The site on this nitroreductase family deazaflavin-dependent oxidoreductase from Actinomycetota posed a mixed chemical problem. Tyrosine rings and aliphatic side chains lay among histidines and exposed backbone, so a binder had to cover greasy surface without leaving buried polar groups unpaired. Every structure and binding effect described here was computed, not measured.

Target sequence: MPPDAPQANSPFWWIWERATTVHSAAYKLSNGRVGGKAYGVPVVLVDSVGRKSGKRRTHPLLCDEQGENIVIVASKGGVDKHPAWYHNLKASPETKINWRGENRRVRARETEGAERQRLWDRMAEVYPTYNQYQSRTERQIPVIVLEPAA

Starting nanobody: QVQLQESGGGLVAAGGSLRLSCAASGNSIRFYVMGWYRQAPGKERELVASILDERLIYYADSVKGRFTISRDNAKNTVYLAMASLKPEDTAVYYCAALKLPGEINLRPKPSDIDYWGQGTQVTVSS

A model of the two together, with the target as the first chain:
Amino acid sequence: MPPDAPQANSPFWWIWERATTVHSAAYKLSNGRVGGKAYGVPVVLVDSVGRKSGKRRTHPLLCDEQGENIVIVASKGGVDKHPAWYHNLKASPETKINWRGENRRVRARETEGAERQRLWDRMAEVYPTYNQYQSRTERQIPVIVLEPAA
Amino acid sequence: QVQLQESGGGLVAAGGSLRLSCAASGNSIRFYVMGWYRQAPGKERELVASILDERLIYYADSVKGRFTISRDNAKNTVYLAMASLKPEDTAVYYCAALKLPGEINLRPKPSDIDYWGQGTQVTVSS
Repeated sequence: MPPDAPQANSPFWWIWERATTVHSAAYKLSNGRVGGKAYGVPVVLVDSVGRKSGKRRTHPLLCDEQGENIVIVASKGGVDKHPAWYHNLKASPETKINWRGENRRVRARETEGAERQRLWDRMAEVYPTYNQYQSRTERQIPVIVLEPAA
Repeated sequence: QVQLQESGGGLVAAGGSLRLSCAASGNSIRFYVMGWYRQAPGKERELVASILDERLIYYADSVKGRFTISRDNAKNTVYLAMASLKPEDTAVYYCAALKLPGEINLRPKPSDIDYWGQGTQVTVSS
């Protein structure tokens, strides 16, 4: 059971080396012990399905846990475009996530108005850099709730 | 708001070693994905290694087992230890910093990088 990164010469290093070309593999292999937080902010793995390709991709995203819900922000660092995963998730809102080693099925819902603002304020409290990103763009950065499904 | 300065480049014989340093100023690198890129003449700038913390590290296939990236947040410095150098490693090496946008990415494209260093030349002779 490799909860931490293995030693360079161990049998797990070969697997680890290949897996850590993607943050998601390190997260899953360690049940969220590796990559489950980025500087105090929780991380969730969210799957999206490419609109044209049909290819499933896993995205490690900063998030906030709100009861049974997980909140994510479609930030691209202040760029005037939404991330590609946002568009893919809107097209296929029922998807899978991995939360600290547990696979869950969820439905993504984009928030608006007062709900969006409350969740944004919470995310910016936890990761204040989001306010800097918002100040650099005219687009309103989307705030998405991942709700349990089935 | 982050300024990056590389050092440690130079001329070295094939099979030799070099250690590059990237000193950061203006802000702490603690909250950044730090990386090393290289650009050989006539080629595109390519990612060599990146590091979020000691346990989340990426290496390009061409340098695995020969190069080691590390960071010292107390000294606000990132390192690239290069061993078993080959003439193909000849390039300008750039330090890079990426602030987390919301998605964590250990393989950022050059266009994703927030701050670049000035570069340091590494030349490996046969």

Numbering ran sequentially along each chain, not by an antibody scheme. At the start, the binder's CDR1 and CDR2 loops gathered around target Y39, while CDR3 followed the target strand from H59 to L62.

Relative to the starting design, L100→F in CDR3 was predicted to bind far better. Leucine had rested against target Y39, and the larger ring also reached target L62 and Y127, plausibly burying more surface, although a backbone hydrogen bond to Y127 disappeared. The pose shifted, and binder D53 gained a hydrogen bond to target Y39 as binder L52 lost one. This became the working design.

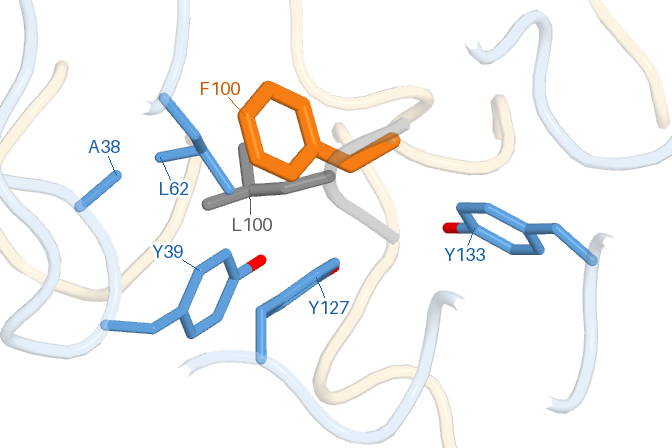
L100→F near target Y39, L62 and Y127, with the old side chain gray, the new one orange and target residues blue. Here and below, any dashes link polar atoms that lie close in one sampled model; a bond that most other predictions lack is treated as absent in the text.

When P101→R and R107→E were applied in CDR3, binding was expected to strengthen. R101 formed new backbone hydrogen bonds with target K76 and G77, perhaps helped by the amide hydrogen that proline lacks. Position 107, previously without a stable partner, met target T21 and V22 and bonded to the V22 backbone. Binder Y58 also reached target V22 in the shifted pose. Both replacements were kept, their separate contributions unknown.

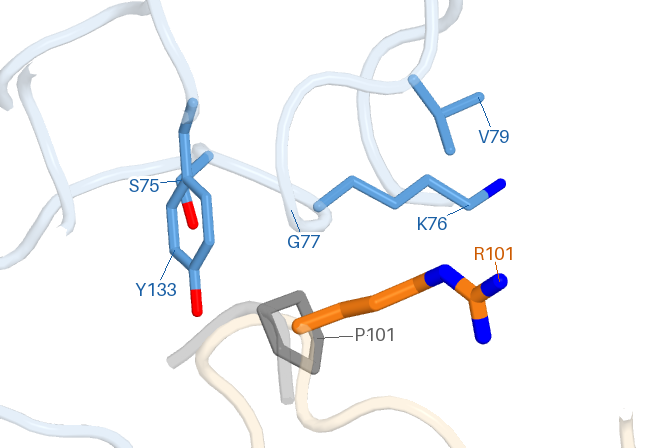
P101→R beside target S75, K76 and G77.

The variant with R101→Q and I104→K was modelled as far looser than the working design. No reliable pose emerged. I104 had nestled against target H23, V43 and P60, a largely nonpolar patch likely to disfavor a charged lysine, but the replacement at 101 may also have mattered.

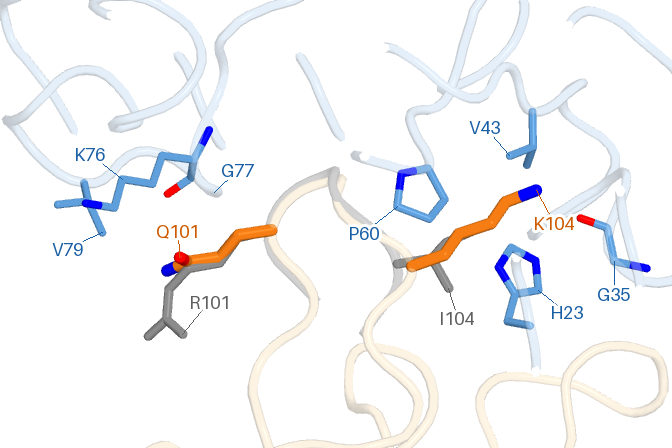
R101→Q and I104→K laid onto the earlier pose, near target V43, P60 and K76.

For Y58→L in CDR2 with E107→L, the computation gave weaker binding. Both old residues had touched target V22. After a pose shift, L58 only grazed target A19, while L107 moved to target I15, W16 and A19. These greasy contacts apparently did not repay the lost ring contact and hydrogen bond.

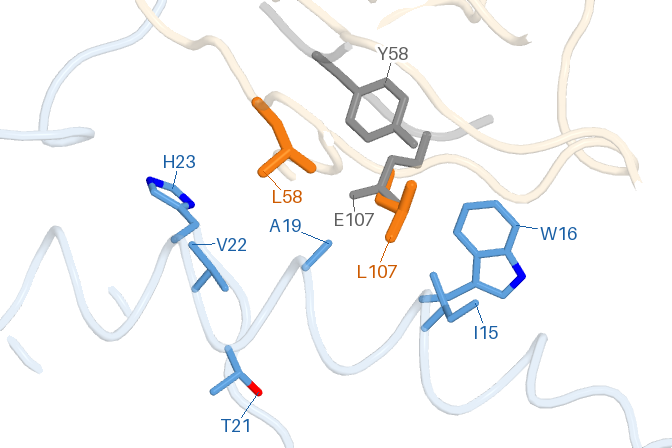
Y58→L and E107→L near target W16, A19 and V22.

Introducing L56→I in CDR2 loosened predicted binding. Both isomers lay against target G35 and A38, so the local contacts did not explain the result. Elsewhere, binder F31 lost touch with target T129.

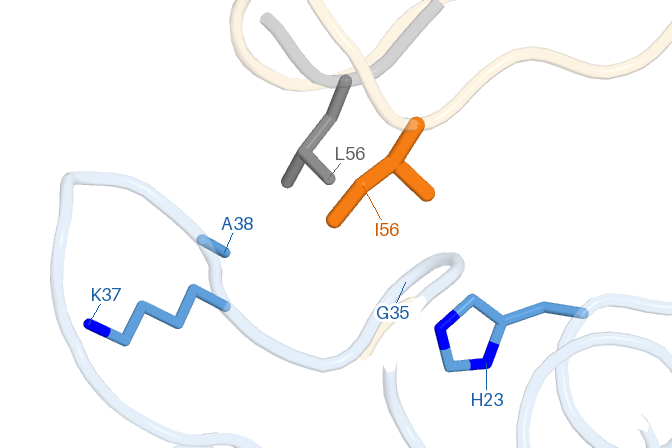
L56→I beside target G35 and A38.

Compared with the working design, F31→I in CDR1 with L56→V was predicted to bind far worse. F31 had leaned on target Y39, Y127 and T129, which isoleucine merely brushed, and valine gave up target G35 and A38. Both smaller side chains probably left space unfilled.

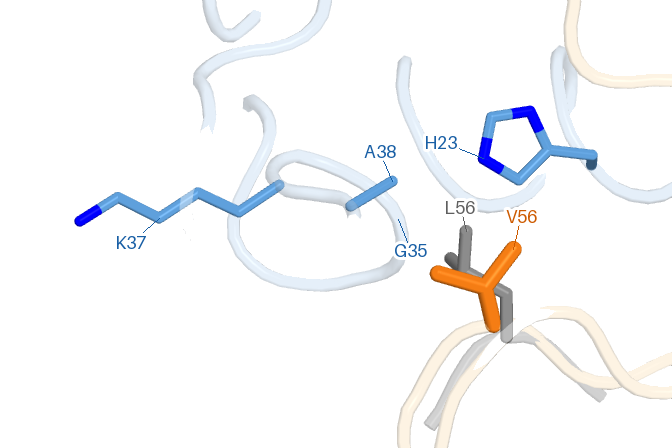
L56→V near target H23, G35 and A38.

When F31→Y was applied alone, binding was expected to weaken. The ring kept target Y39 and Y127, but a hydrogen bond replaced the packing against target T129, and binder D53 no longer pressed on target Y39. Stripping water from the hydroxyl may have cost more than the bond returned.

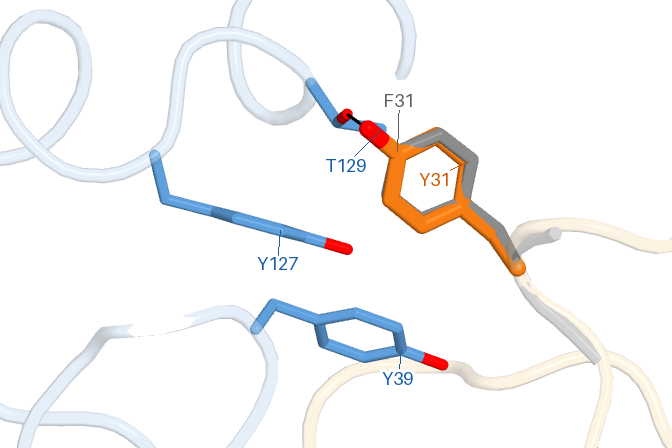
F31→Y among target Y39, Y127 and T129.

The CDR3 variant G102→N with E107→K came out far looser in the prediction. Glycine had only skimmed the target, whereas asparagine bonded to target Y130 and the V73 backbone. However, binder R101 lost its backbone bond to target K76, and K107 scarcely reached target V22. The added bonds seemingly could not offset a disturbed loop, the charge reversal, or both.

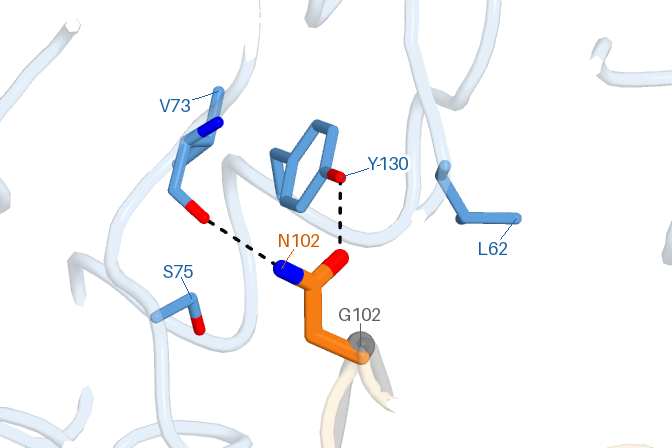
G102→N near target V73, S75 and Y130.

Computed binding for L52→F with L56→K, both in CDR2, was far weaker. The leucines had covered target Y39, G35 and A38, and the variant could not be placed with confidence. Extra bulk or charge may have fitted this target loop poorly.

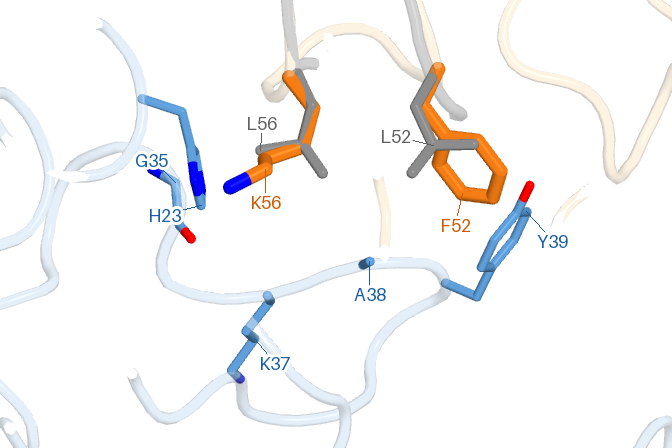
L52→F and L56→K laid onto the earlier pose, near target G35, A38 and Y39.

Introducing G102→S and E103→D made predicted binding far looser. The model settled on no dependable pose. E103 had hydrogen-bonded to target H59 and lain against target L61, so the shorter aspartate may have fallen short, while serine may have crowded the space that glycine left.

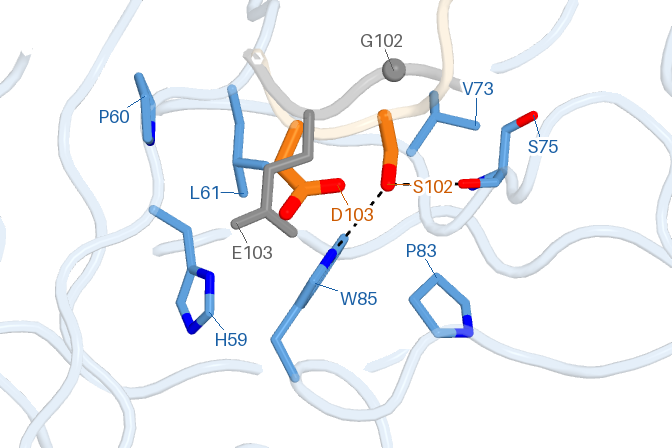
G102→S and E103→D near target H59, L61 and S75.

Against the working design, F100→Y with I104→V was predicted to bind far worse. The new contacts were uncertain. A hydroxyl might have been unwelcome among target Y39, L62 and Y127, and valine offered one carbon fewer to the patch around target V43.

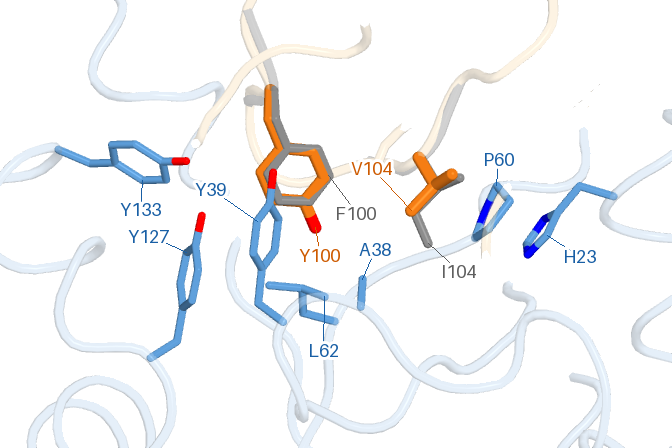
F100→Y and I104→V laid onto the earlier pose, near target H23, Y39, P60 and Y127.

With K99→W and E103→A applied in CDR3, binding was expected to weaken sharply. Removing K99 should have relieved repulsion from target R136, but tryptophan added bulk and alanine could not keep the side-chain bond to target H59. No trustworthy structure was available to check these ideas.

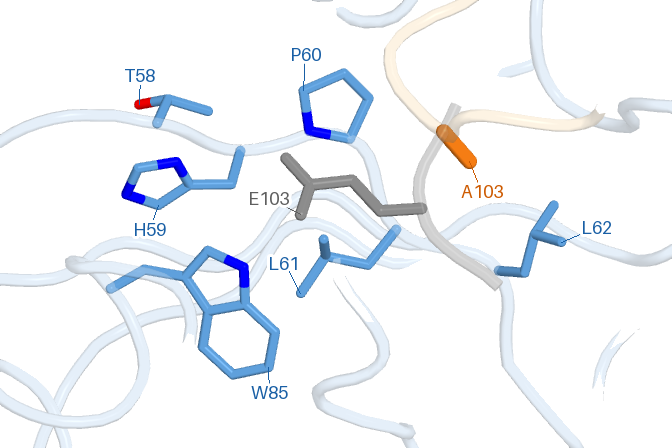
E103→A near target H59, L61 and W85.

The CDR2 variant D53→L was modelled as far looser. Aspartate had touched target Y39 and hydrogen-bonded to its backbone. A leucine side chain could not make that bond, a plausible cause, although the variant's pose remained unresolved.

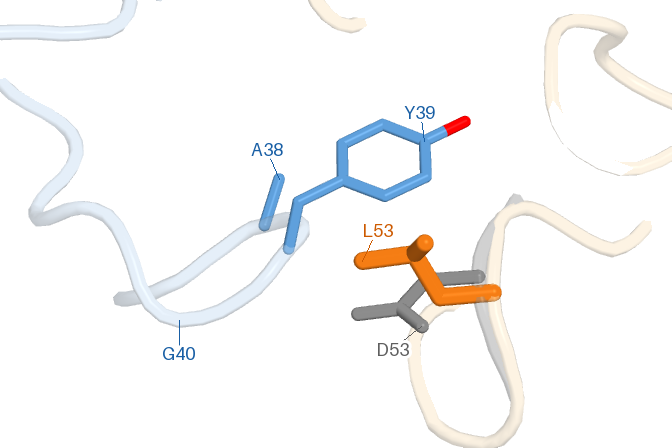
D53→L laid onto the earlier pose, beside target A38, Y39 and G40.

For R30→Y in CDR1 with D53→T, computed binding was far weaker. Both original residues had hydrogen-bonded to target Y39, R30 through its own backbone. The pair may have disrupted that arrangement, but no clear pose showed how.

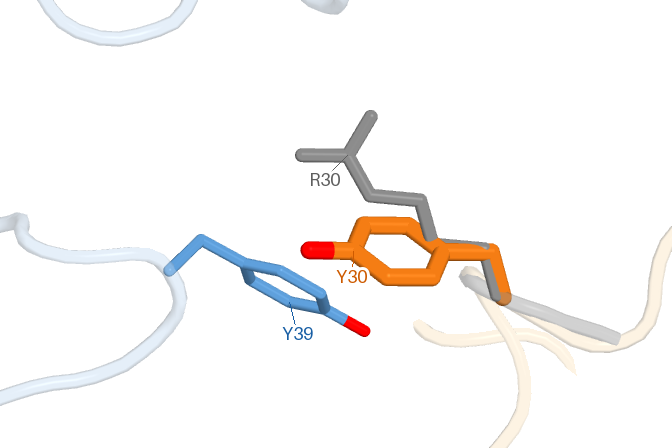
R30→Y laid onto the earlier pose, beside target Y39.

Introducing D53→E and L56→F gave far looser predicted binding. E53 kept the bond to target Y39, F56 added target H23 and K37, and binder D61 gained a salt bridge with target R18. Yet the pose shifted, parting binder Y58 from target V22 and binder I104 from target H23, and breaking binder R101's backbone bond to target K76. The larger side chains may have levered the binder out of a better fit.

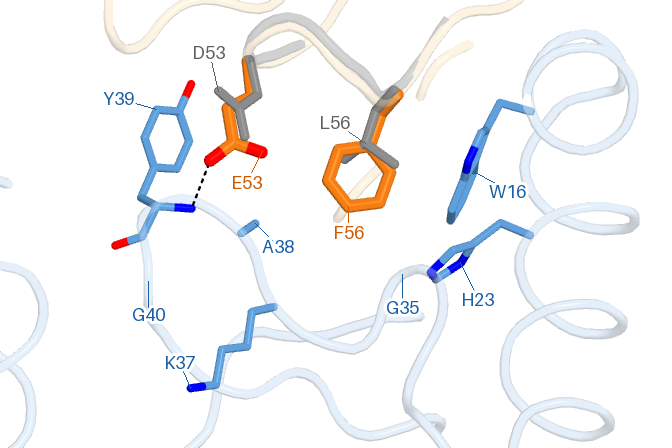
D53→E and L56→F near target H23, K37 and Y39, with the old binder laid onto the new pose.

Relative to the working design, R30→S with F100→L was predicted to bind better. S30 rested on target Y39 in place of R30's backbone bond. L100 gave up packing against target Y39 and L62 but regained its backbone bond to target Y127. Binder L52 again bonded to target Y39 as binder D53 let go, and binder R55 and L56 reached target V34 and H23, respectively. Since phenylalanine had helped earlier, either the preference at 100 depended on its neighbors or serine outweighed the loss. Both replacements entered the working design.

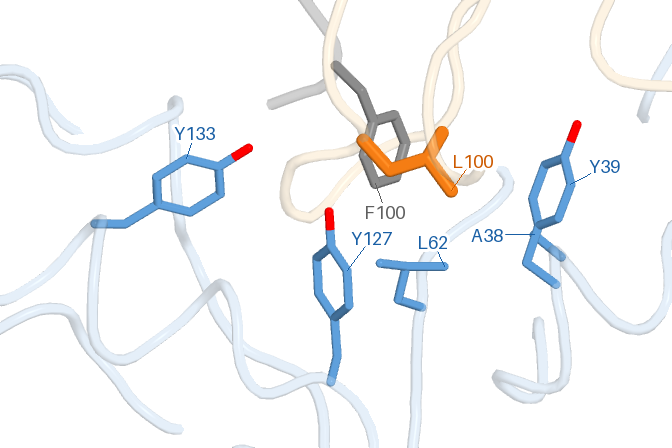
F100→L near target Y39, L62, Y127 and Y133.

When Y32→E in CDR1 and L106→S in CDR3 were applied, binding was expected to weaken greatly. The old residues had only grazed target Y39 and H23, respectively, and the variant had no reliable pose, so contacts explained little. These side chains may instead have supported the binder's own loops.

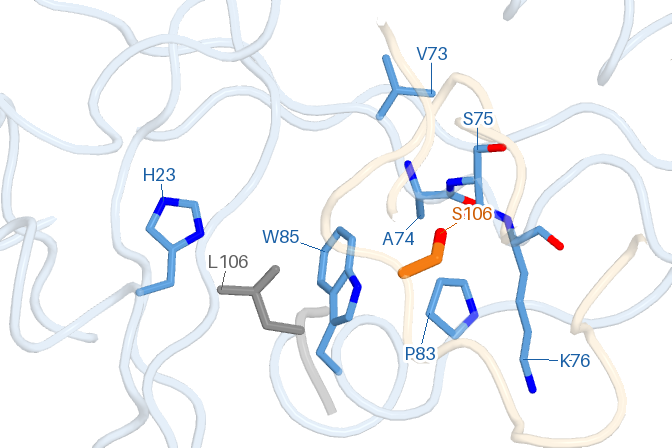
L106→S laid onto the earlier pose, with target H23, S75 and W85.

The variant I104→N was modelled as far looser than the working design. Isoleucine had sat against target H23, V43 and L62 while its backbone paired with target P60. Asparagine yielded no convincing pose, probably because a polar amide suited that greasy patch poorly.

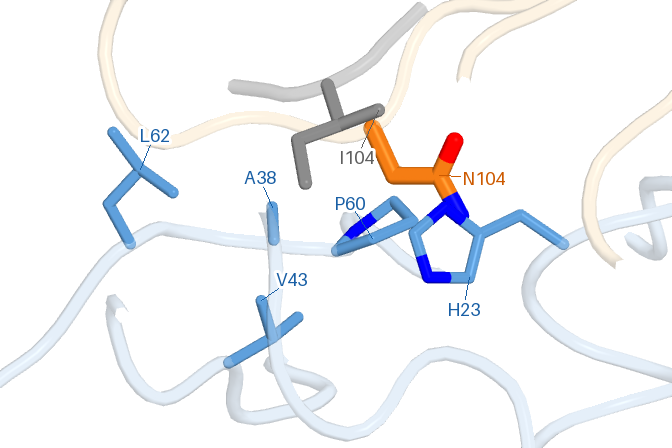
I104→N laid onto the earlier pose, among target H23, V43, P60 and L62.

The best design overall carried R30→S, P101→R and R107→E, with position 100 back at leucine, and was predicted to bind far better than the start.

Final sequence: QVQLQESGGGLVAAGGSLRLSCAASGNSISFYVMGWYRQAPGKERELVASILDERLIYYADSVKGRFTISRDNAKNTVYLAMASLKPEDTAVYYCAALKLRGEINLEPKPSDIDYWGQGTQVTVSS

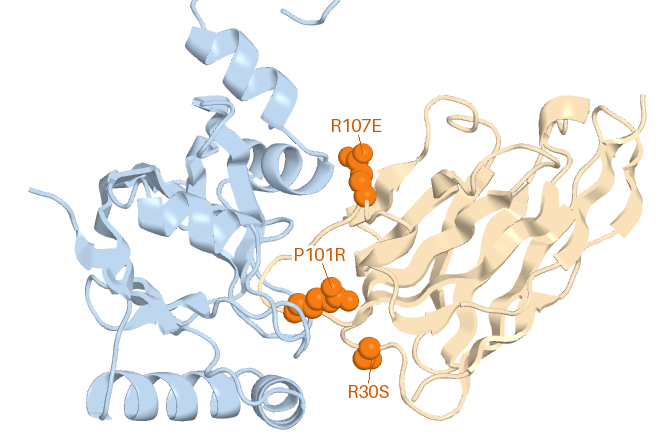
The final complex, with the target pale blue, the binder pale orange and side chains differing from the start as orange spheres.

The predictions favored a CDR3 that paired its backbone with the target and anchored a hydrophobic I104 against target H23, V43 and L62. Position 100 took leucine or phenylalanine, depending on context. Evidence from paired replacements supported arginine over proline at 101, glycine at 102, glutamate at 103 facing target H59, and glutamate at 107. Around target G35 to Y39, the preferred binder residues were an unhydroxylated ring at 31, a short acid at 53 and leucine at 56, with less direct support for leucine at 52 and serine at 30. The predictions argued against polar or charged groups in the hydrophobic positions, against resizing the CDR2 side chains, and against gaining new contacts at the expense of the existing CDR3 fit.